Student: The target is a DUF6894 domain-containing protein from Sphingomonas, or possibly one domain of it: MPRYFFDTDNHTHDGDNEGTDLADDDEARVQAIIFAGDYLRDHPGIVSAGNRFSVSVRDARDTILLTVVVTVEDPREPGE

The starting binder is an antibody Fv: VH: QITLKESGPTLVKPTQTLTLTCTVSGFDLSLYGIHWIRQPPGKALEWLGVIGLLDKNHYNAAFMSRLTITKDNSKNQVVLTMNNMDPVDTATYYCARRAFRINQWDYWGQGTLVTVSS VL: DIQMTQSPSSLSASVGDRVTITCKASQDIDNYLAWYQQKPGKAPKLLIYDADSLYTGVPDRFSGSGYGTDFTFTISSLQPEDIATYFCQQNEDSPRTFGQGTKLEIK

Computed backbone of the complex, before any changes:
């Protein structure tokens, strides 16, 4: 059963050294989306205009498979 | 309150098919993998298999020829089917939820003892 | 499959004693080892994951250590409610496998 690692980046990089056993890359993608959603619900102030929050998924070979990125745009202000 | 509960027959004859149902409450079944683990009397636990977030299975190779795990999210149920039961399959059967970040089973059912005898 | 060998198989100790249980893996499992407590007629309860990390709500008298193949579980001061069987579980490779357990009794 493959192991996947879920790193967050919200102001500092927070690496995952434990990993999670999931069936395949499709389950890892869904798990990353669930994790990002739960994290945002628990920390709603983490993302504002001009910054971002992300979750990156790595496999056991340290290959980055995907990144979930969350941003907030304020159309009244110049973006970064 | 998060709960899991195993239900099904407590006595099965050799060669018969065992069907156990794990009924869950207090969490969204579509967001978690559910594992089946058994414990023969006085022996170590044995991992049987898992059904994942997208209803994908992974089975212990020792059991995969006679083991099927299915899930119905709308009924909050996970079903274990094990064919061709033998007296050595006598055990307490547990369903358990895997916690994401710690990658361990954080909630278990109470277990159900299944006896396989003539 | 990775074999987990646990010792001792049973242990009798007094309240307040320091208790130590060991687990040996048949191959290197890094720190992918958990400790569970199982009281008679009950489901297992997670105590320690990743060899030394205390699970939420578990009293700090429980601890674990080790890396590679040799792992130790310790109760620093045994309490009456700690009567149970304790077992290790490796999650380095599939299938996950378990030690045979250590039955702990109070004198």
């Amino acid at each position: 059963m493959p192991r996947y690692f879920f790193d967050t980046d919200n102001h500092t990089h927070d690496g995952d050294n434990e990993g999670t056993d999931l069936a395949d890359d499709d389950e890892a993608r869904v798990q990353a989306i669930i994790f990002a959603g739960d994290y945002l619900r628990d920390h709603p102030g983490i993302v504002s205009a001009g910054n971002r929050f992300s979750v990156s998924v790595r496999d056991a070979r340290d290959t980055i498979l995907l990144t979930v990125v969350v941003t907030v745009e304020d159309p009244r202000e110049p973006g970064e | 309150q998060i709960t899991l509960k195993e239900s099904g027959p407590t006595l099965v004859k050799p060669t018969q098919t065992l069907t156990l149902t794990c009924t869950v409450s207090g969490f969204d079944l579509s967001l978690y993998g559910i594992h089946w683990i058994r414990q023969p009397p006085g022996k170590a636990l044995e991992w049987l298999g898992v059904i994942g977030l997208l209803d994908k299975n992974h089975y212990n190779a020792a059991f995969m020829s006679r083991l099927t795990i299915t899930k119905d999210n709308s009924k909050n149920q996970v079903v274990l089917t094990m064919n061709n039961m033998d007296p050595v399959d006598t055990a307490t059967y547990y369903c358990a939820r895997r916690a994401f970040r710690i990658n361990q089973w954080d909630y278990w059912g109470q277990g159900t003892l299944v006896t396989v005898s003539s | 499959d990775i074999q987990m060998t646990q010792s001792p198989s049973s242990l009798s100790a007094s309240v307040g004693d320091r208790v130590t249980i060991t687990c040996k893996a048949s191959q290197d499992i890094d720190n992918y080892l958990a400790w569970y407590q199982q009281k008679p007629g009950k489901a297992p309860k997670l105590l320690i994951y990743d060899a030394d990390s205390l699970y939420t709500g578990v009293p700090d008298r429980f601890s674990g250590s080790g890396y590679g193949t040799d792992f130790t579980f310790t109760i620093s001061s045994l309490q009456p409610e700690d009567i149970a069987t304790y077992f290790c579980q490796q999650n380095e490779d599939s299938p996950r496998t378990f030690g045979q357990g250590t039955k702990l009794e109070i004198k």

Where do they meet?

Tutor: Mainly at a target loop around Asp21 and the following helix, numbering each chain sequentially. CDR-H2 lies against the helix near Glu27, while CDR-H3 spans the loop and target Phe6 and Phe35. The light chain reaches target Arg3 and Asp21. Every structure here, and every gain, loss or neutral effect, is computed rather than measured.

Student: What does heavy L53N/light R96Y do?

Tutor: It is predicted to destabilize the complex. Heavy Leu53 rests against target Glu27 and Gln31, and light Arg96 forms a salt bridge with target Asp21. Neither replacement holds a steady contact. The binder shifts, and heavy Leu31 and Leu54 lose contacts too. Either mutation could be responsible.

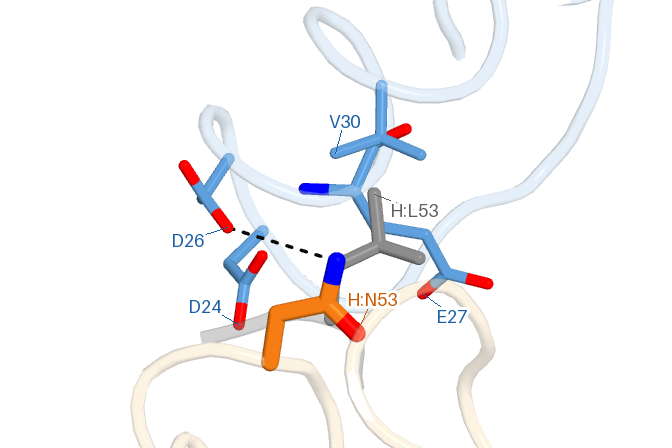
Heavy L53N near target Asp24, Asp26, Glu27 and Val30, with the old binder overlaid on the new pose, the old side chain gray, the new one orange and target residues blue. In every panel, a dashed line is a polar contact in that particular model; the text follows the consensus of the predictions, so the two can differ.

Student: And heavy L54N?

Tutor: The prediction is strong destabilization. Leu54 sits against target Asp26, Glu27 and Val30, whereas the asparagine variant cannot be placed reliably. A polar amide probably substitutes poorly for leucine beside Val30.

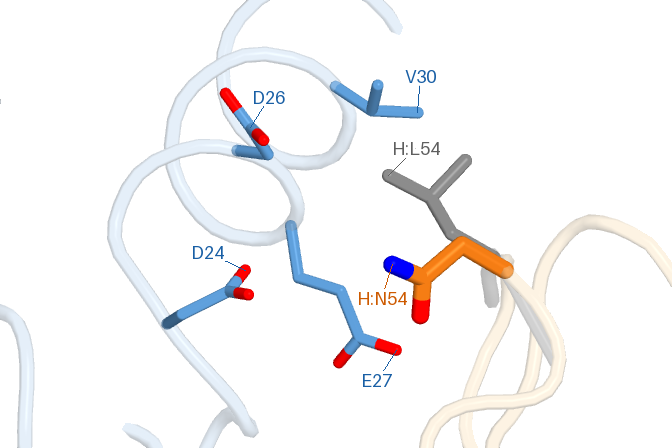
Heavy L54N overlaid on the earlier pose, beside target Asp24, Asp26, Glu27 and Val30.

Student: What about heavy N57T, also in CDR-H2?

Tutor: It is predicted to destabilize the complex greatly, leaving no dependable pose. Asn57 has no lasting contact with the target, so contacts do not explain this result.

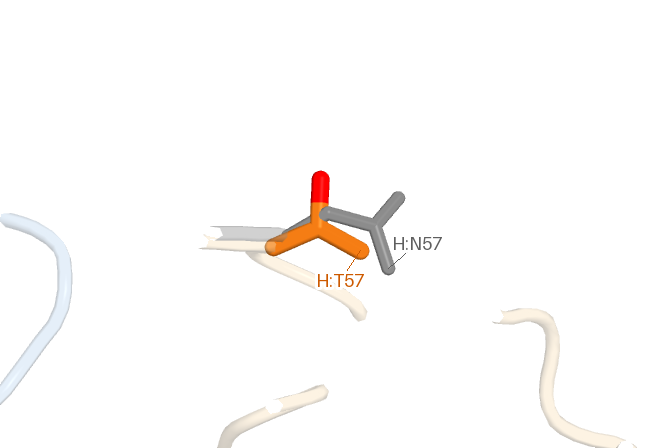
Heavy N57T overlaid on the earlier pose, with no target residue near enough to draw.

Student: How does heavy F100W fare in CDR-H3?

Tutor: A large loss of stability is predicted. Phe100 nestles among target Phe6, Thr20, Gln31 and Phe35, and with tryptophan the binder's placement becomes uncertain. The larger ring may not fit that space.

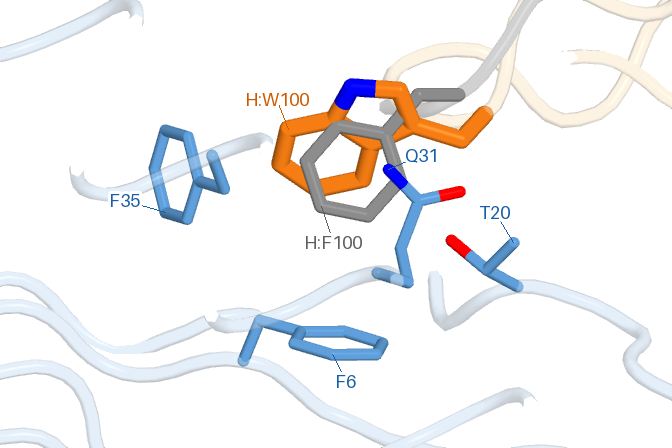
Heavy F100W overlaid on the earlier pose, among target Phe6, Thr20, Gln31 and Phe35.

Student: And next door, heavy R101L?

Tutor: That is also predicted to destabilize the complex severely. Arg101 lies against target Asp16 and Phe35, and no convincing pose emerges with leucine. Losing a long, positive side chain beside an acidic loop is a plausible cause.

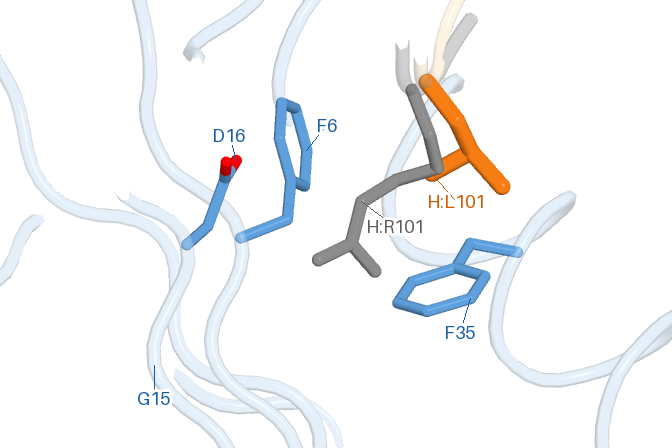
Heavy R101L overlaid on the earlier pose, near target Phe6, Gly15, Asp16 and Phe35.

Student: What happens with heavy G33I/light N31T?

Tutor: This pair is predicted to stabilize the complex, and it replaces the start as the best design so far. In CDR-H1, Gly33 has no steady contact, while Ile33 grazes target Asp21, Leu22 and Glu27. Light position 31 holds no contact before or after. Elsewhere, heavy Leu53 gains packing against target Val30 and Ile34, and heavy Arg101 gains a salt bridge to target Asp14. Isoleucine may fill a gap, but the two mutations' effects cannot be separated.

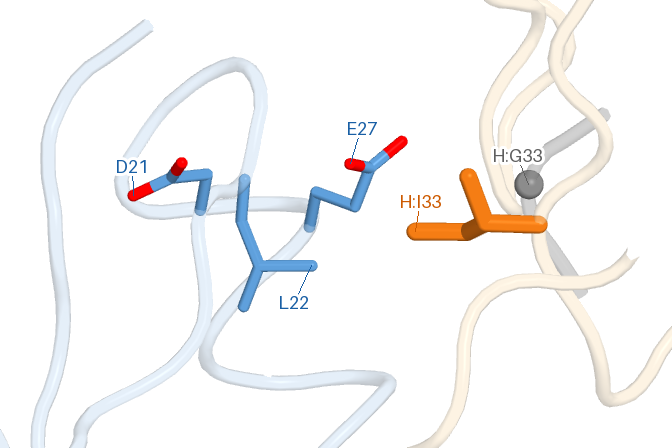
Heavy G33I with target Asp21, Leu22 and Glu27.

Student: From there, what does heavy I33R/R101H do?

Tutor: It is predicted to destabilize the complex sharply, and the pose is unresolved. In the best design so far, Arg101 pairs with target Asp14 and Asp16, which a shorter, mostly neutral histidine would struggle to do. Arginine might also crowd the spot where Ile33 brushes the target. Either or both could matter.

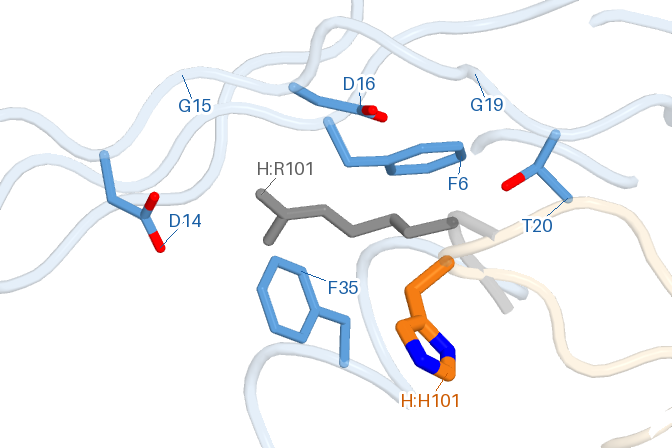
Heavy R101H overlaid on the earlier pose, with target residues including Asp14, Asp16 and Phe35.

Student: What about light R96K, in CDR-L3?

Tutor: Stabilization is predicted, so the mutation is carried forward. Lysine keeps the salt bridge to target Asp21, although it sits near the positive target Arg3. Heavy Lys56 gains packing against target Glu27 as heavy Leu53 loses it, and heavy Arg98 loses a hydrogen bond to the Asp21 backbone. These mixed changes do not clearly explain the gain.

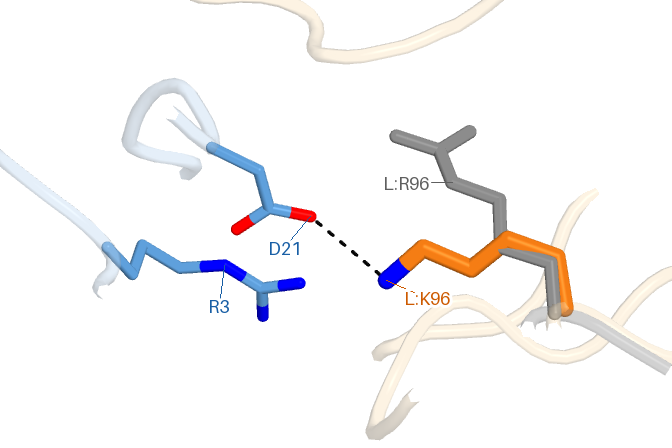
Light R96K with target Arg3 and Asp21.

Student: And heavy R98L, in CDR-H3?

Tutor: It is predicted to stabilize the complex further, and it joins the best design so far. Arg98 only skims target Asp21, and leucine lightly touches both Thr20 and Asp21. Heavy Arg101 trades its salt bridge with target Asp16 for hydrogen bonds to the backbone of target Phe6 and Asp14. A nonpolar residue here may help the loop settle.

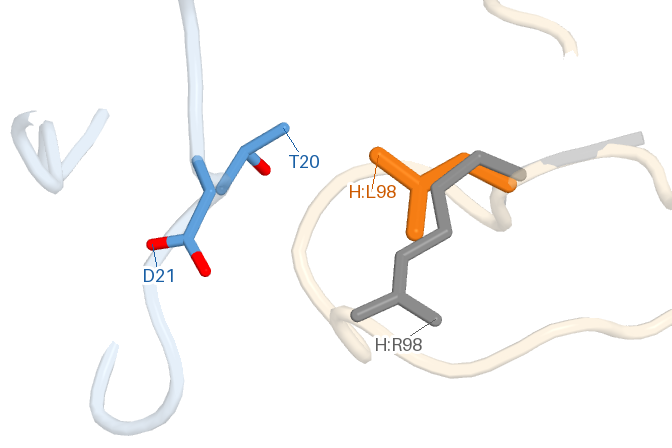
Heavy R98L with target Thr20 and Asp21.

Student: How does heavy R101I do in that background?

Tutor: The complex is predicted to be less stable. Isoleucine retains only the contact with target Asp16, giving up the Asp14 salt bridge, the hydrogen bonds and the packing against Phe6 and Phe35. CDR-H2 loses some contacts as well. A short hydrocarbon apparently cannot replace arginine's reach and polar tip.

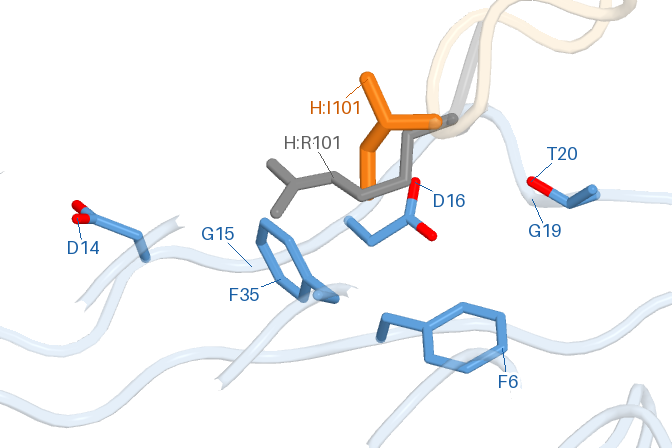
Heavy R101I with target residues including Phe6, Asp14, Asp16 and Phe35.

Student: What of heavy L31V, in CDR-H1?

Tutor: Predicted stability is essentially unchanged, and Leu31 stays. Both side chains lean on target Ile34, suggesting that either aliphatic residue can serve.

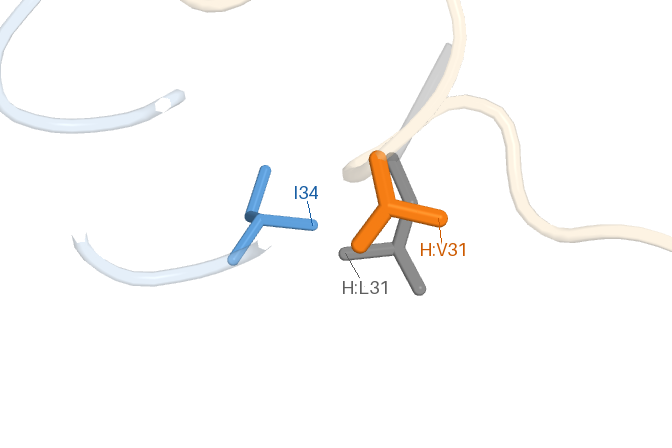
Heavy L31V with target Ile34.

Student: And heavy R101Y/N103Y?

Tutor: Together they are predicted to destabilize the complex greatly. Of arginine's contacts, Tyr101 keeps only target Phe35. Tyr103 still touches target Thr20 and hydrogen-bonds to Asp21, but lacks asparagine's Gly19 contact and its bond to the Asp21 backbone. A new salt bridge between light Glu92 and target Arg3 apparently cannot compensate. This design alone cannot apportion the loss.

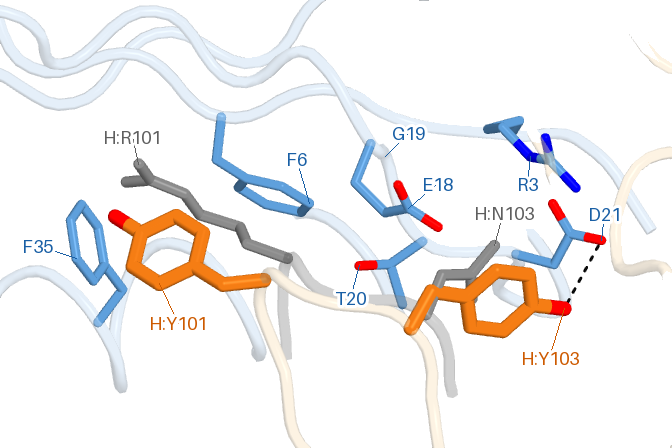
Heavy R101Y/N103Y with target residues including Gly19, Thr20, Asp21 and Phe35.

Student: What does heavy L98T do?

Tutor: It is predicted to destabilize the complex. Leucine's faint contacts with target Thr20 and Asp21 disappear, although heavy Ile33 now rests against target Leu22. Threonine may be too small or too polar here.

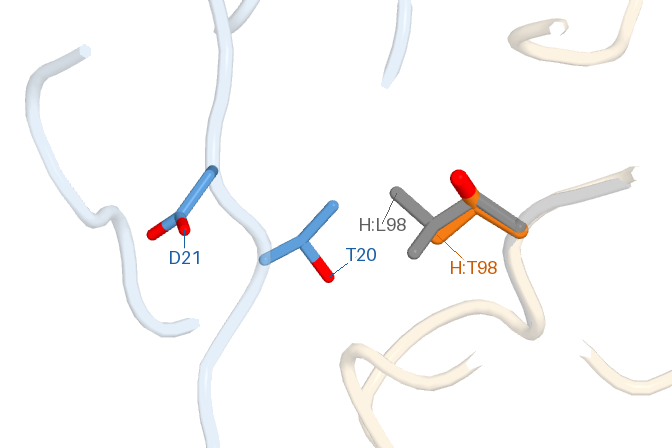
Heavy L98T with target Thr20 and Asp21.

Student: And heavy L98N?

Tutor: Destabilization is again predicted. Asparagine just reaches target Thr20, and heavy Ile33 again meets target Leu22, but heavy Arg101 loses its bond to the target Asp14 backbone. Since leucine outperforms arginine, threonine and asparagine, its nonpolar bulk probably matters.

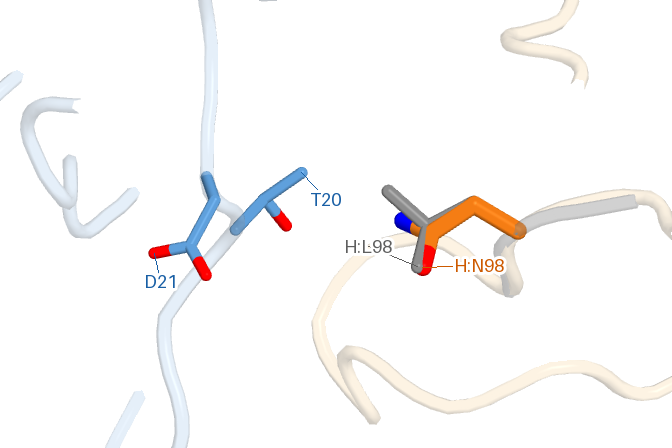
Heavy L98N with target Thr20 and Asp21.

Student: What about heavy N103Y by itself?

Tutor: It is predicted to destabilize the complex strongly, even with Arg101 present. Tyrosine lies against target Thr20 and Asp21 but loses the Gly19 contact and both of asparagine's hydrogen bonds to Asp21. Heavy Phe100 also loses target Thr20, and heavy Arg101 loses its bonds to the backbone of target Phe6 and Asp14. The bulky ring seems to disturb its CDR-H3 neighbors.

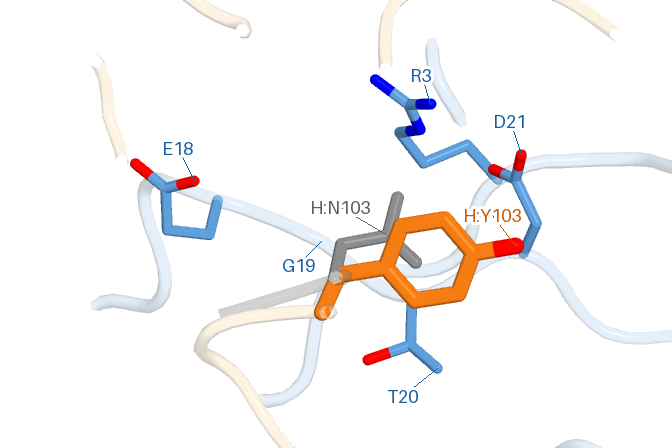
Heavy N103Y with target Arg3, Glu18, Gly19, Thr20 and Asp21.

Student: How does heavy G52D/D55G fare, in CDR-H2?

Tutor: It is predicted to destabilize the complex. Gly52 only grazes target Glu27, whereas Asp52 presses against Leu22 and Glu27 and hydrogen-bonds to the Ala23 backbone. Heavy position 55 skims Glu27 either way. Repulsion between Asp52 and Glu27 may outweigh the added contacts, though D55G could contribute.

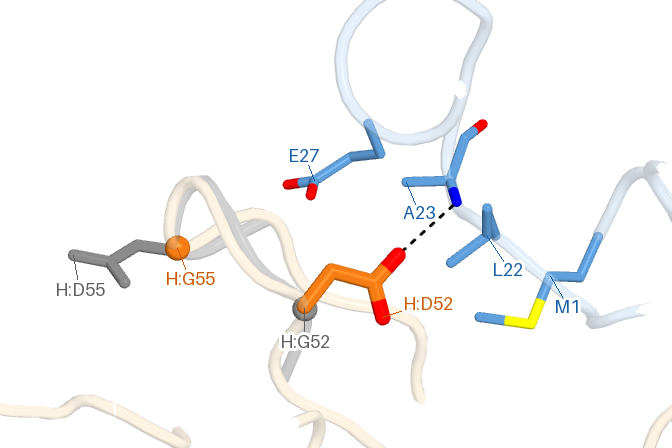
Heavy G52D/D55G with target Met1, Leu22, Ala23 and Glu27.

Student: Which design is best overall?

Tutor: The one carrying heavy G33I/R98L and light N31T/R96K. Its complex is predicted to be far more stable than the starting one, with a confidently modelled interface. Its sequence is: VH: QITLKESGPTLVKPTQTLTLTCTVSGFDLSLYIIHWIRQPPGKALEWLGVIGLLDKNHYNAAFMSRLTITKDNSKNQVVLTMNNMDPVDTATYYCARLAFRINQWDYWGQGTLVTVSS VL: DIQMTQSPSSLSASVGDRVTITCKASQDIDTYLAWYQQKPGKAPKLLIYDADSLYTGVPDRFSGSGYGTDFTFTISSLQPEDIATYFCQQNEDSPKTFGQGTKLEIK

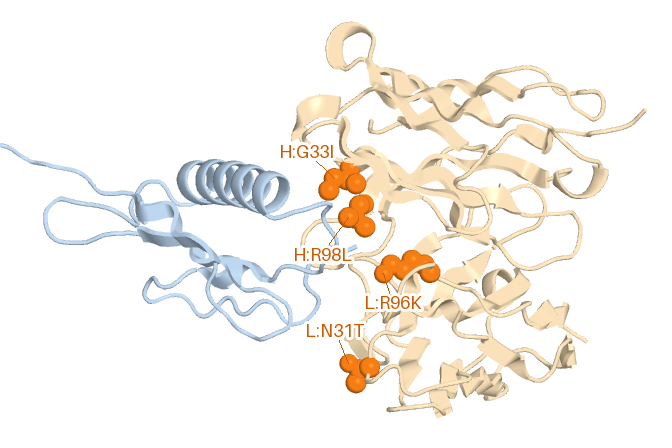
The whole final complex, with the target pale blue, the binder pale orange and side chains that differ from the start as orange spheres.

Student: So what does this target want from a binder?

Tutor: In CDR-H3, the predictions favor Phe100 against target Phe6 and Phe35, Arg101 reaching target Asp14 and nearby backbone, and a compact Asn103 hydrogen-bonding to target Asp21, supported by a nonpolar Leu98. Along the helix they favor aliphatic side chains at heavy 31, 53 and 54, with heavy Lys56 pairing with target Asp24 and Asp26. Lysine is preferred to arginine at light 96, opposite target Asp21. Heavy Ile33 and light Thr31 are supported only as a pair.

The predictions argue against larger rings at heavy 100 or 103, polar residues at heavy 54 or 98, threonine at heavy 57 and replacing heavy Arg101. More tentatively, they disfavor adding a negative charge beside target Glu27.